# Side-chain swaps in a nanobody against an Acinetobacter DUF4326 protein

The nanobody covers a patch made of several loops, flanked by helix and strand residues, on a DUF4326 domain-containing protein from Acinetobacter. This surface mixes aromatic rings with positively charged side chains.

Target: MSNVLVFLPQEFNCYSKIARKLTRITSFFSNFKLSCPHDPHSLLKQYFAQNTNCTDLIICEEWKNLEYTHVVIFDDGEVFSEEVSFFQKNKIPLRVIPIKITRVINIHHHPKFKNIKKSEEYEYIGRGSIWGNPYAMNGAEQESREEVINKFKYDFDKDILMKAKREDVYHLAGKRLGCFCKPHDCHGDIIAHFLNEWDDGL

Starting nanobody: EVQLQASGGGLVQAGGSLRLSCAASRSLSSFEFMGWYRQAPGKQRELVASINSDGDLYYPDSVKGRFAISRDNAENTVYLQMNSLKPEDTAVYYCNTVSDDIEDFWGQGTQVTVSS

Predicted starting complex, target first:
Amino acid sequence: MSNVLVFLPQEFNCYSKIARKLTRITSFFSNFKLSCPHDPHSLLKQYFAQNTNCTDLIICEEWKNLEYTHVVIFDDGEVFSEEVSFFQKNKIPLRVIPIKITRVINIHHHPKFKNIKKSEEYEYIGRGSIWGNPYAMNGAEQESREEVINKFKYDFDKDILMKAKREDVYHLAGKRLGCFCKPHDCHGDIIAHFLNEWDDGL
Amino acid sequence: EVQLQASGGGLVQAGGSLRLSCAASRSLSSFEFMGWYRQAPGKQRELVASINSDGDLYYPDSVKGRFAISRDNAENTVYLQMNSLKPEDTAVYYCNTVSDDIEDFWGQGTQVTVSS
Repeated sequence: MSNVLVFLPQEFNCYSKIARKLTRITSFFSNFKLSCPHDPHSLLKQYFAQNTNCTDLIICEEWKNLEYTHVVIFDDGEVFSEEVSFFQKNKIPLRVIPIKITRVINIHHHPKFKNIKKSEEYEYIGRGSIWGNPYAMNGAEQESREEVINKFKYDFDKDILMKAKREDVYHLAGKRLGCFCKPHDCHGDIIAHFLNEWDDGL
Repeated sequence: EVQLQASGGGLVQAGGSLRLSCAASRSLSSFEFMGWYRQAPGKQRELVASINSDGDLYYPDSVKGRFAISRDNAENTVYLQMNSLKPEDTAVYYCNTVSDDIEDFWGQGTQVTVSS
């Protein structure tokens, strides 16, 4: 019985891509089990519910103790290097699926991006950028962080941002989005979550 | 094009307090970030306090609970209150601002010396 152990980054939230990749990888199995250490957006639970060839789903943080036969890692190149090395060393059948993960960062923790507005790997999204949030917490209305983020989300979802078209957002996919907000929530999270749900078709 | 005037350094005994000031030649509202760095001889410059345009504060563990950054928008001045000072806090302290266009501005350093 094939048991496919799947690794997902915390931020990855694209069901259609997972479903496409897993169905292709398992196309030669009559029946199989899925296992994962973590399923943060219930993507594997959804796959199990919608695919009768998948006969079981086991969520277990102590994945080394499972009887897996195959490994699939959805990897952005940043989070699973130790796991890739482990499976290669133990000669376990391994498929690494490259993905793009968009992350909001605080520029002060990433000095290589200081004084940079834009590169292949990075874009500044704070005030003064085309992606900046025009709503202020300390303005005359004294709005909460949640309120100003929700106003940005509305403008983003309706494609009424002042300086950017929502169609241009896809150029940000896989980049670090720079601000001075983290670890606090900010408008950059709206952009990152949207892009991490987006199926790039690859 | 932006001038930052840092002051308030000096010699203080361990356990004492100092307040640093950084007067900007431009409205503080034009900055996305305002902060204080320090650099001891032979060490890299390190961030010890910051405030962003939304009022979010940051302190590393080495100074958290002892240092406090604040601002006075009417005076275009950023402050660093340093309490319970230790000899390890001895350094040149620099104020820094970053504009909306990600332009980086630095004040001249002010020496803080904490004697045991």

All structures and binding outcomes here come from computation, and none has been measured. Numbering runs sequentially along each chain, without an antibody scheme. Swaps are always in the binder, and each design is compared with the baseline, meaning the best design so far.

## CDR3 and the residues around the target's rings

The first design combines Y58T in CDR2 with V98I in CDR3, and predicted binding is stronger. Y58 only grazes the target's H109, and T58 has no lasting partner. I98 rests against the target's F180 as valine does, perhaps filling the space better, and the binder's D100 gains a backbone hydrogen bond with the target's Y124. Neither swap can be credited alone, and both enter the baseline.

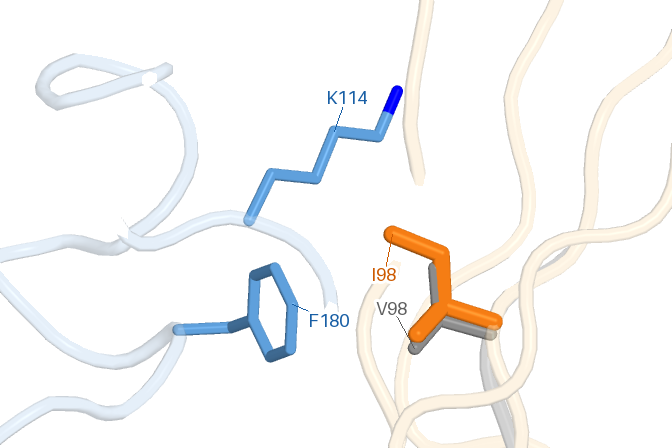
V98I beside the target's K114 and F180, with the old side chain gray, the new one orange and target residues blue. These views use one predicted model apiece and draw its polar contacts as dashes; the text counts only contacts that most of the models share.

With D100Y and D101E in CDR3, the modelled interaction gets much weaker, and no reliable pose emerges. In the baseline, these aspartates form salt bridges with the target's R127 and K117, respectively. Tyrosine removes a charge and glutamate moves one outward, so either could be responsible.

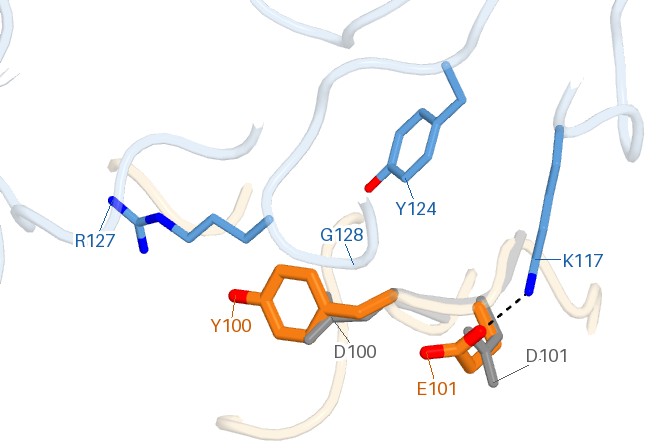
D100Y and D101E near the target's K117, Y124 and R127.

Pairing I98V with I102L is predicted to be harmless, but brings no gain, so the baseline stays. V98 still meets the target's F180, while L102 keeps isoleucine's contacts with the target's N115 and Y124 and also reaches F180. These positions seem to allow some exchange among aliphatic side chains.

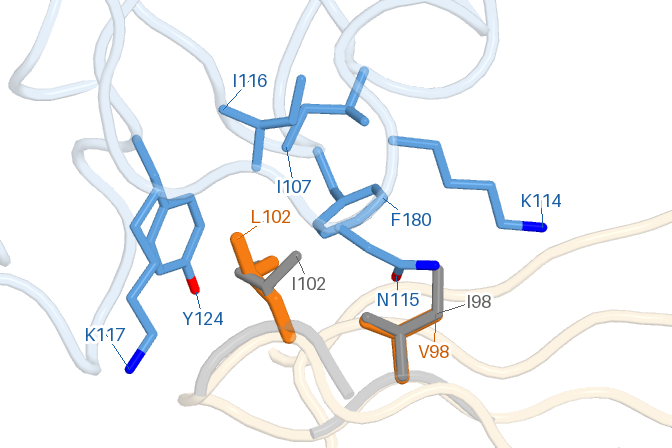
I98V and I102L near the target's N115, Y124 and F180.

F33Y, in CDR1, outperforms the baseline in silico and is carried forward. Phenylalanine lies against the target's F180. Tyrosine keeps that contact, adds the target's H108 and hydrogen-bonds to its K114, so the hydroxyl probably supplies a polar anchor without sacrificing ring packing. The binder's S50 and T58 gain hydrogen bonds to the target's H108 and N106, while its F31 and E32 lose bonds to R127 and Y124.

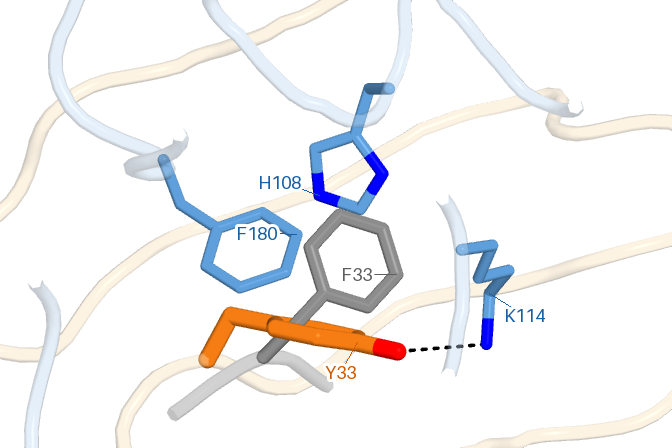
F33Y with the target's H108, K114 and F180.

## CDR1 and CDR2, from H108 to R145 on the target

D54M in CDR2 makes predicted binding weaker. Methionine keeps aspartate's contact with the target's M137 and extends to R145, but the binder's L47 and S50 lose their hold on the target's H108. That loss may outweigh the contacts gained elsewhere.

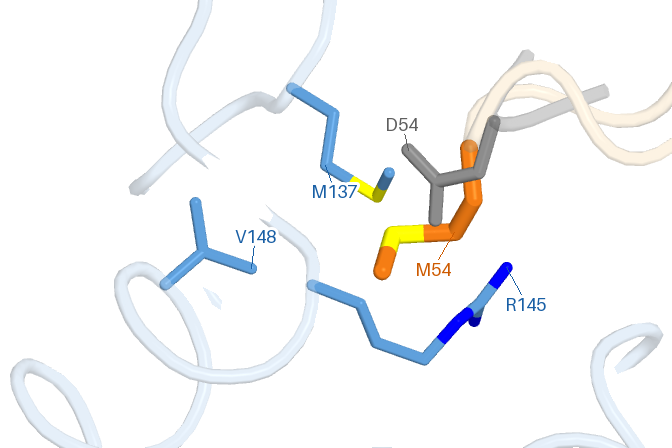
D54M beside the target's M137 and R145.

A design carrying S29F and S53M underperforms badly in silico and cannot be docked with confidence. The baseline's serines make backbone-mediated hydrogen bonds, S29 with the target's R127 and S53 with its N138. Both replacements are much bulkier, but this design cannot separate their effects.

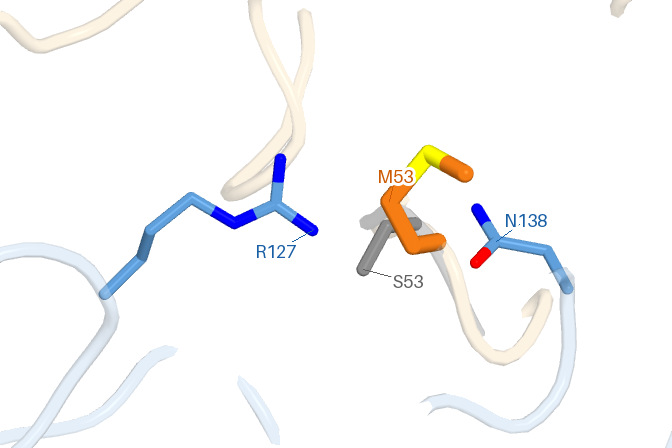
S53M near the target's R127 and N138.

Y33D is predicted to be very harmful, leaving the binder without a credible placement. Aspartate could in principle pair with the target's K114, but it is short and has no ring to lay against H108 and F180. Charge appears to be a poor substitute for that packing.

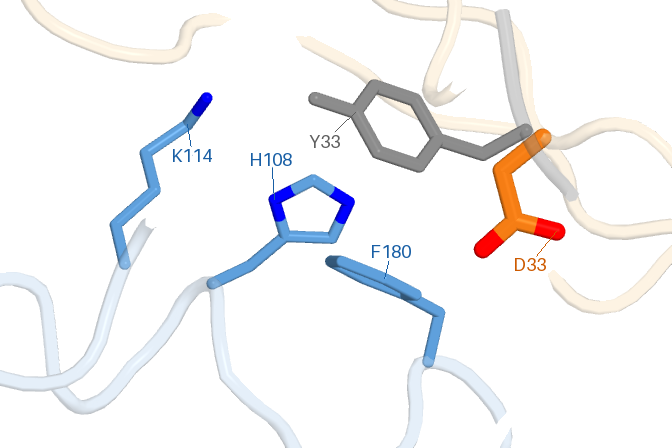
Y33D among the target's H108, K114 and F180.

For S29F alone, predicted binding is far weaker, with no dependable pose. The S29 bond to the target's R127 may depend on a loop shape that phenylalanine disturbs in this baseline, though the contacts do not establish that.

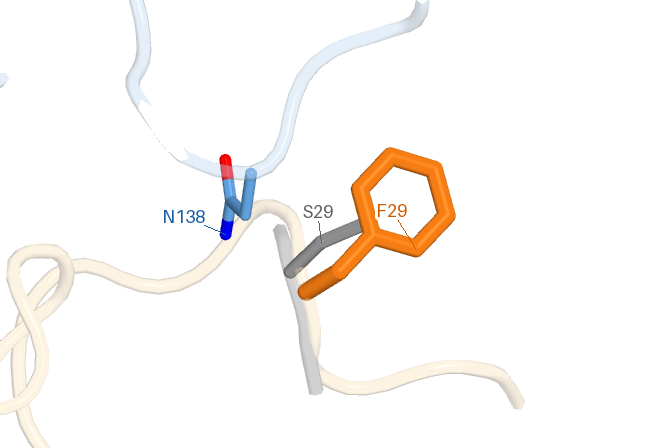
S29F near the target's N138.

S53M alone also makes the modelled interaction much weaker. Methionine preserves the backbone bond to the target's N138 and adds contact with R127. However, the binder's S50 and T58 stop nestling against the target's H108, and T58 loses its bond to N106. The larger side chain may be levering CDR2 out of position.

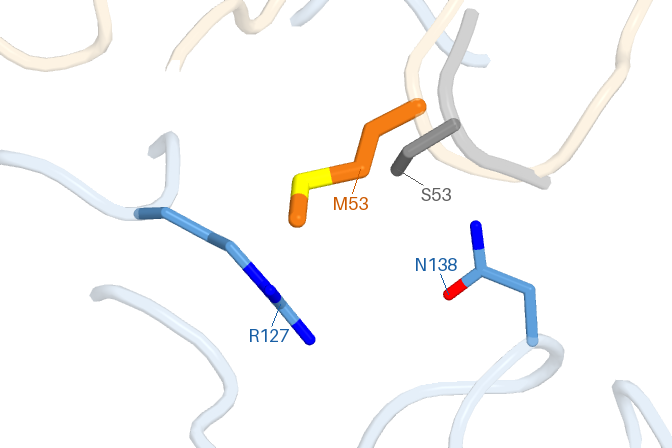
S53M with the target's R127 and N138.

D54G falls far short of the baseline in silico. Aspartate sits against the target's M137, whereas glycine hardly reaches it, and a salt bridge gained between the binder's D100 and the target's R127 does not compensate. Lost packing and a floppier loop are both plausible causes.

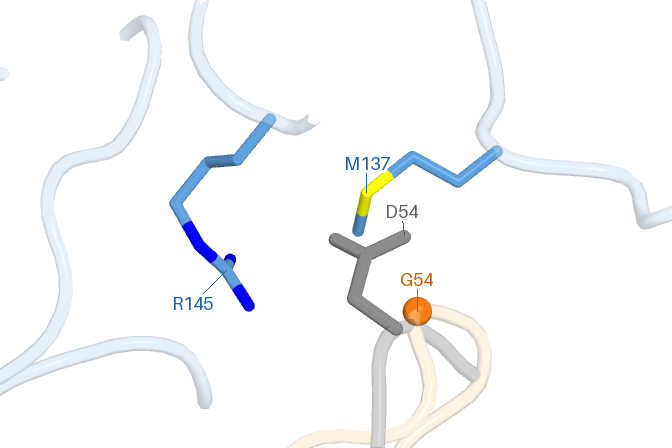
D54G near the target's M137 and R145.

After S50N, predicted binding is much weaker and the pose is uncertain. Serine tucks against the target's H108 and hydrogen-bonds to it. Asparagine can also form hydrogen bonds, so its greater size or different geometry is the likelier problem.

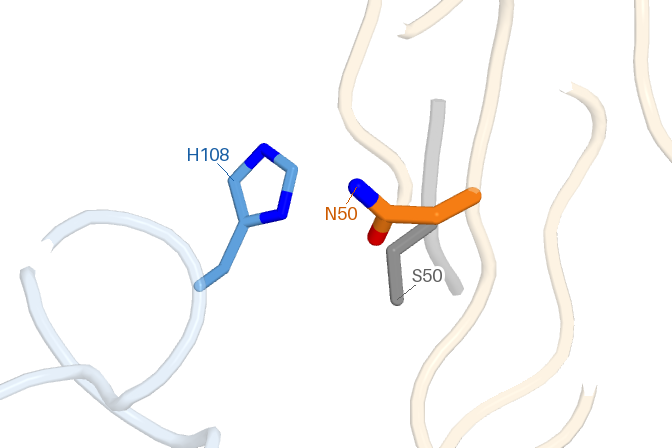
S50N beside the target's H108.

Together, E32Y and D54G are predicted to be strongly harmful, and no convincing complex forms. E32 hydrogen-bonds to the backbone of the target's R127 and lies against R127 and F180, a fit that tyrosine may not reproduce. Since D54G is already damaging alone, the effect of E32Y remains unclear.

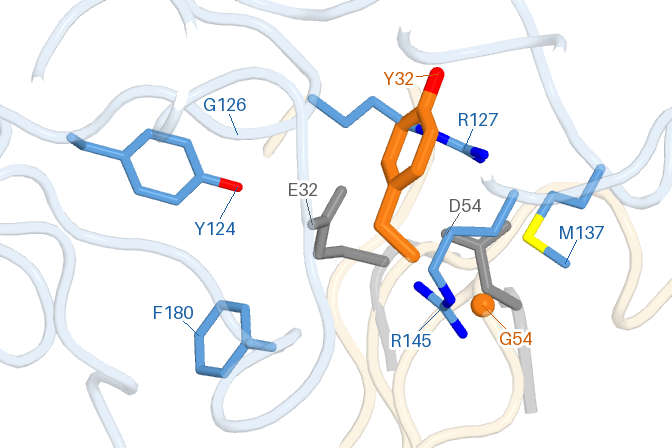
E32Y and D54G near the target's R127, M137 and F180.

The modelled interaction gets much weaker with S30A and F31K, and the binder's placement becomes unreliable. Both original residues only brush the target's R127, so their contacts explain little. Lysine might be repelled by that arginine, or the swaps might reshape CDR1.

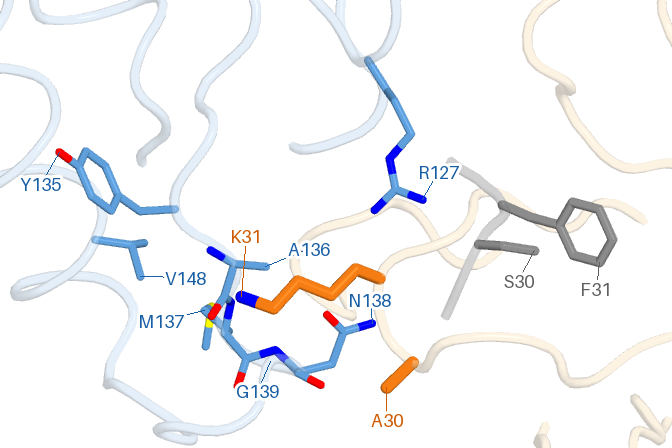
S30A and F31K near the target's R127, M137 and N138.

Y33Q underperforms by a wide margin in silico. Glutamine holds none of tyrosine's contacts with the target's H108, K114 and F180. The pose moves, separating the binder's E32, D101 and I102 from their partners R127, K117 and I116. As with aspartate, polarity without a ring seems insufficient.

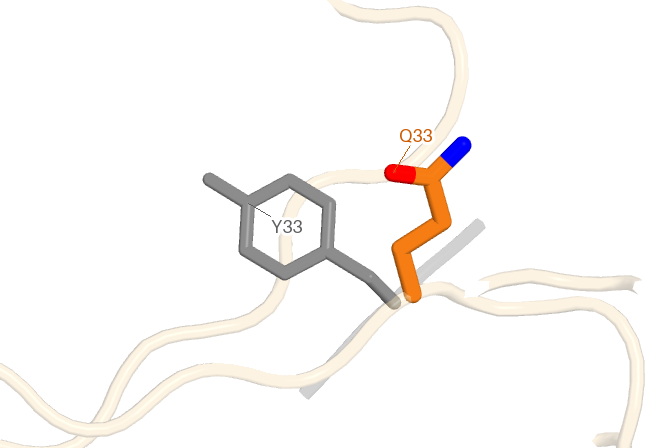
Close-up of the Y33Q swap.

## The edges of the patch

Combining N52T with I102K makes predicted binding far weaker and yields no trustworthy pose. N52 hydrogen-bonds to the backbone of the target's F180, which the shorter threonine may not reach. I102 lies among the target's N115, I116, K117 and Y124, where lysine would bring positive charge close to K117. Either swap could account for the result.

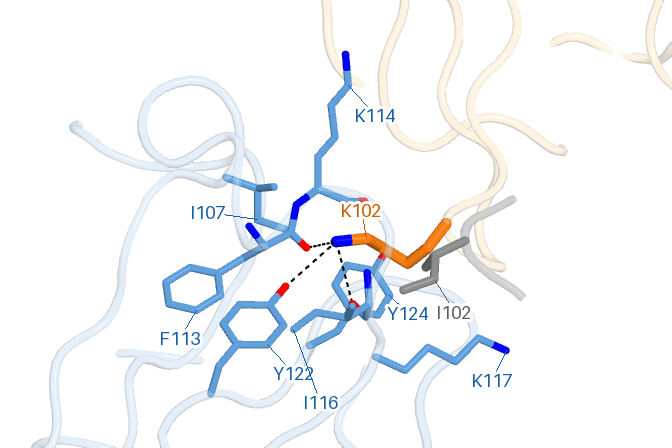
I102K near the target's I116, K117 and Y124.

S29F with D54M is predicted to be helpful, and the pair joins the baseline. F29 gives up serine's bond to the target's R127 and settles against G139 and A140, whose minimal side chains leave room for a ring. M54 contacts the target's A136 and R145 in place of M137. The binder's D100 gains a salt bridge to R127, while its S53 loses the bond to N138. Each swap is unfavorable alone, so the gain depends on the combination, perhaps because the two loops adjust together around this stretch of the target.

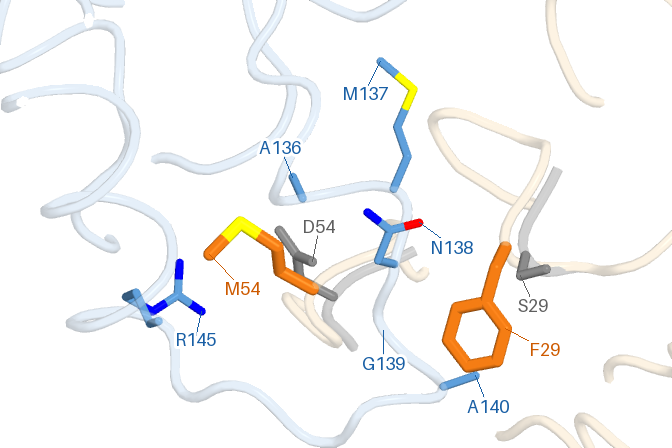
S29F and D54M with the target's A136, G139, A140 and R145.

S30Q leaves predicted binding essentially unchanged and is not kept. The backbone bond from S30 to the target's R127 gives way to a glancing contact, while the binder's F29 gains the target's N138 and M54 loses A136. These small changes may cancel out.

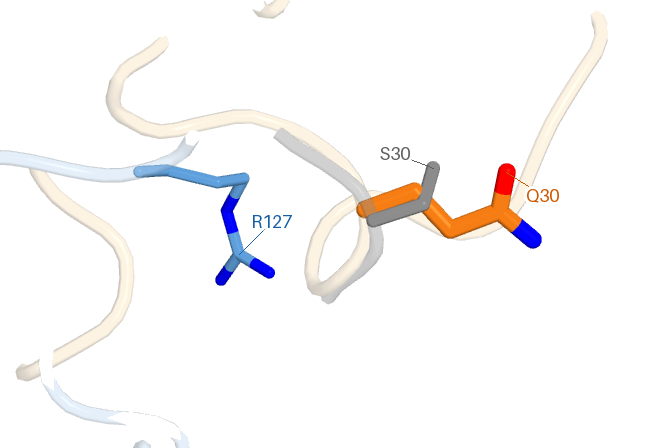
S30Q beside the target's R127.

With M54I and D56L, the modelled interaction gets much weaker, and no pose is well supported. D56 forms a salt bridge with the target's R145, hydrogen-bonds to H184 and touches C181. Leucine can make neither polar interaction, and branched isoleucine may not match methionine's reach to A136 and R145. The two effects cannot be separated here.

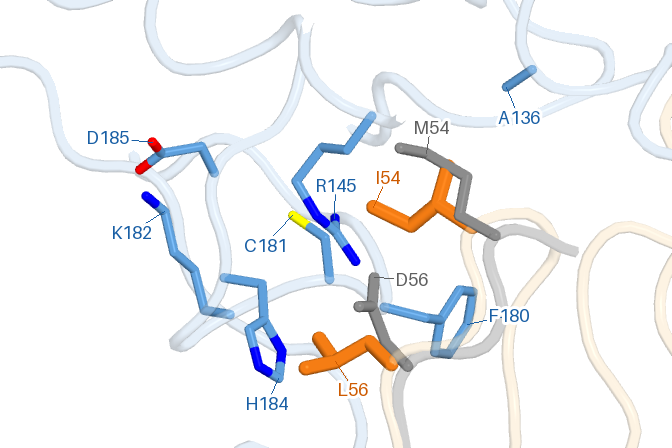
M54I and D56L near the target's A136, R145 and H184.

## The whole interface

The best design carries S29F, F33Y, D54M, Y58T and V98I. It far outperforms the starting nanobody in silico, with a confidently predicted interface.

Final nanobody: EVQLQASGGGLVQAGGSLRLSCAASRSLFSFEYMGWYRQAPGKQRELVASINSMGDLTYPDSVKGRFAISRDNAENTVYLQMNSLKPEDTAVYYCNTISDDIEDFWGQGTQVTVSS

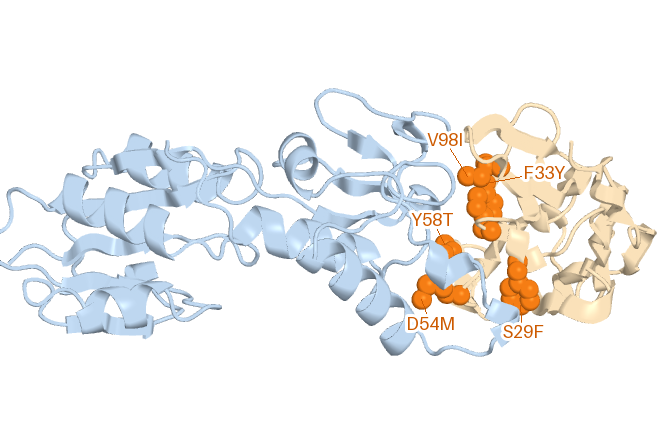
The final complex, with the target pale blue, the binder pale orange and side chains that differ from the start as orange spheres.

The predictions favor an aromatic residue at binder position 33, best as a tyrosine that spans the target's H108 and F180 and bonds to K114. Small serines suit positions 50 and 53, and aliphatic side chains suit 98 and 102. F29 and M54 are favored only as a pair.

Around this core, the models place the binder's acidic residues opposite the target's positive charges: D56 with R145, D100 with R127, D101 with K117 and D104 with K114. The binder's E32 and N52 bond to the target's backbone. These roles are less certain, because none of these residues is swapped alone.

The predictions argue against removing the ring at 33, enlarging 50 or 53, or putting glycine at 54. More tentatively, they discourage stripping the acidic charges or placing lysine near the target's R127 or K117.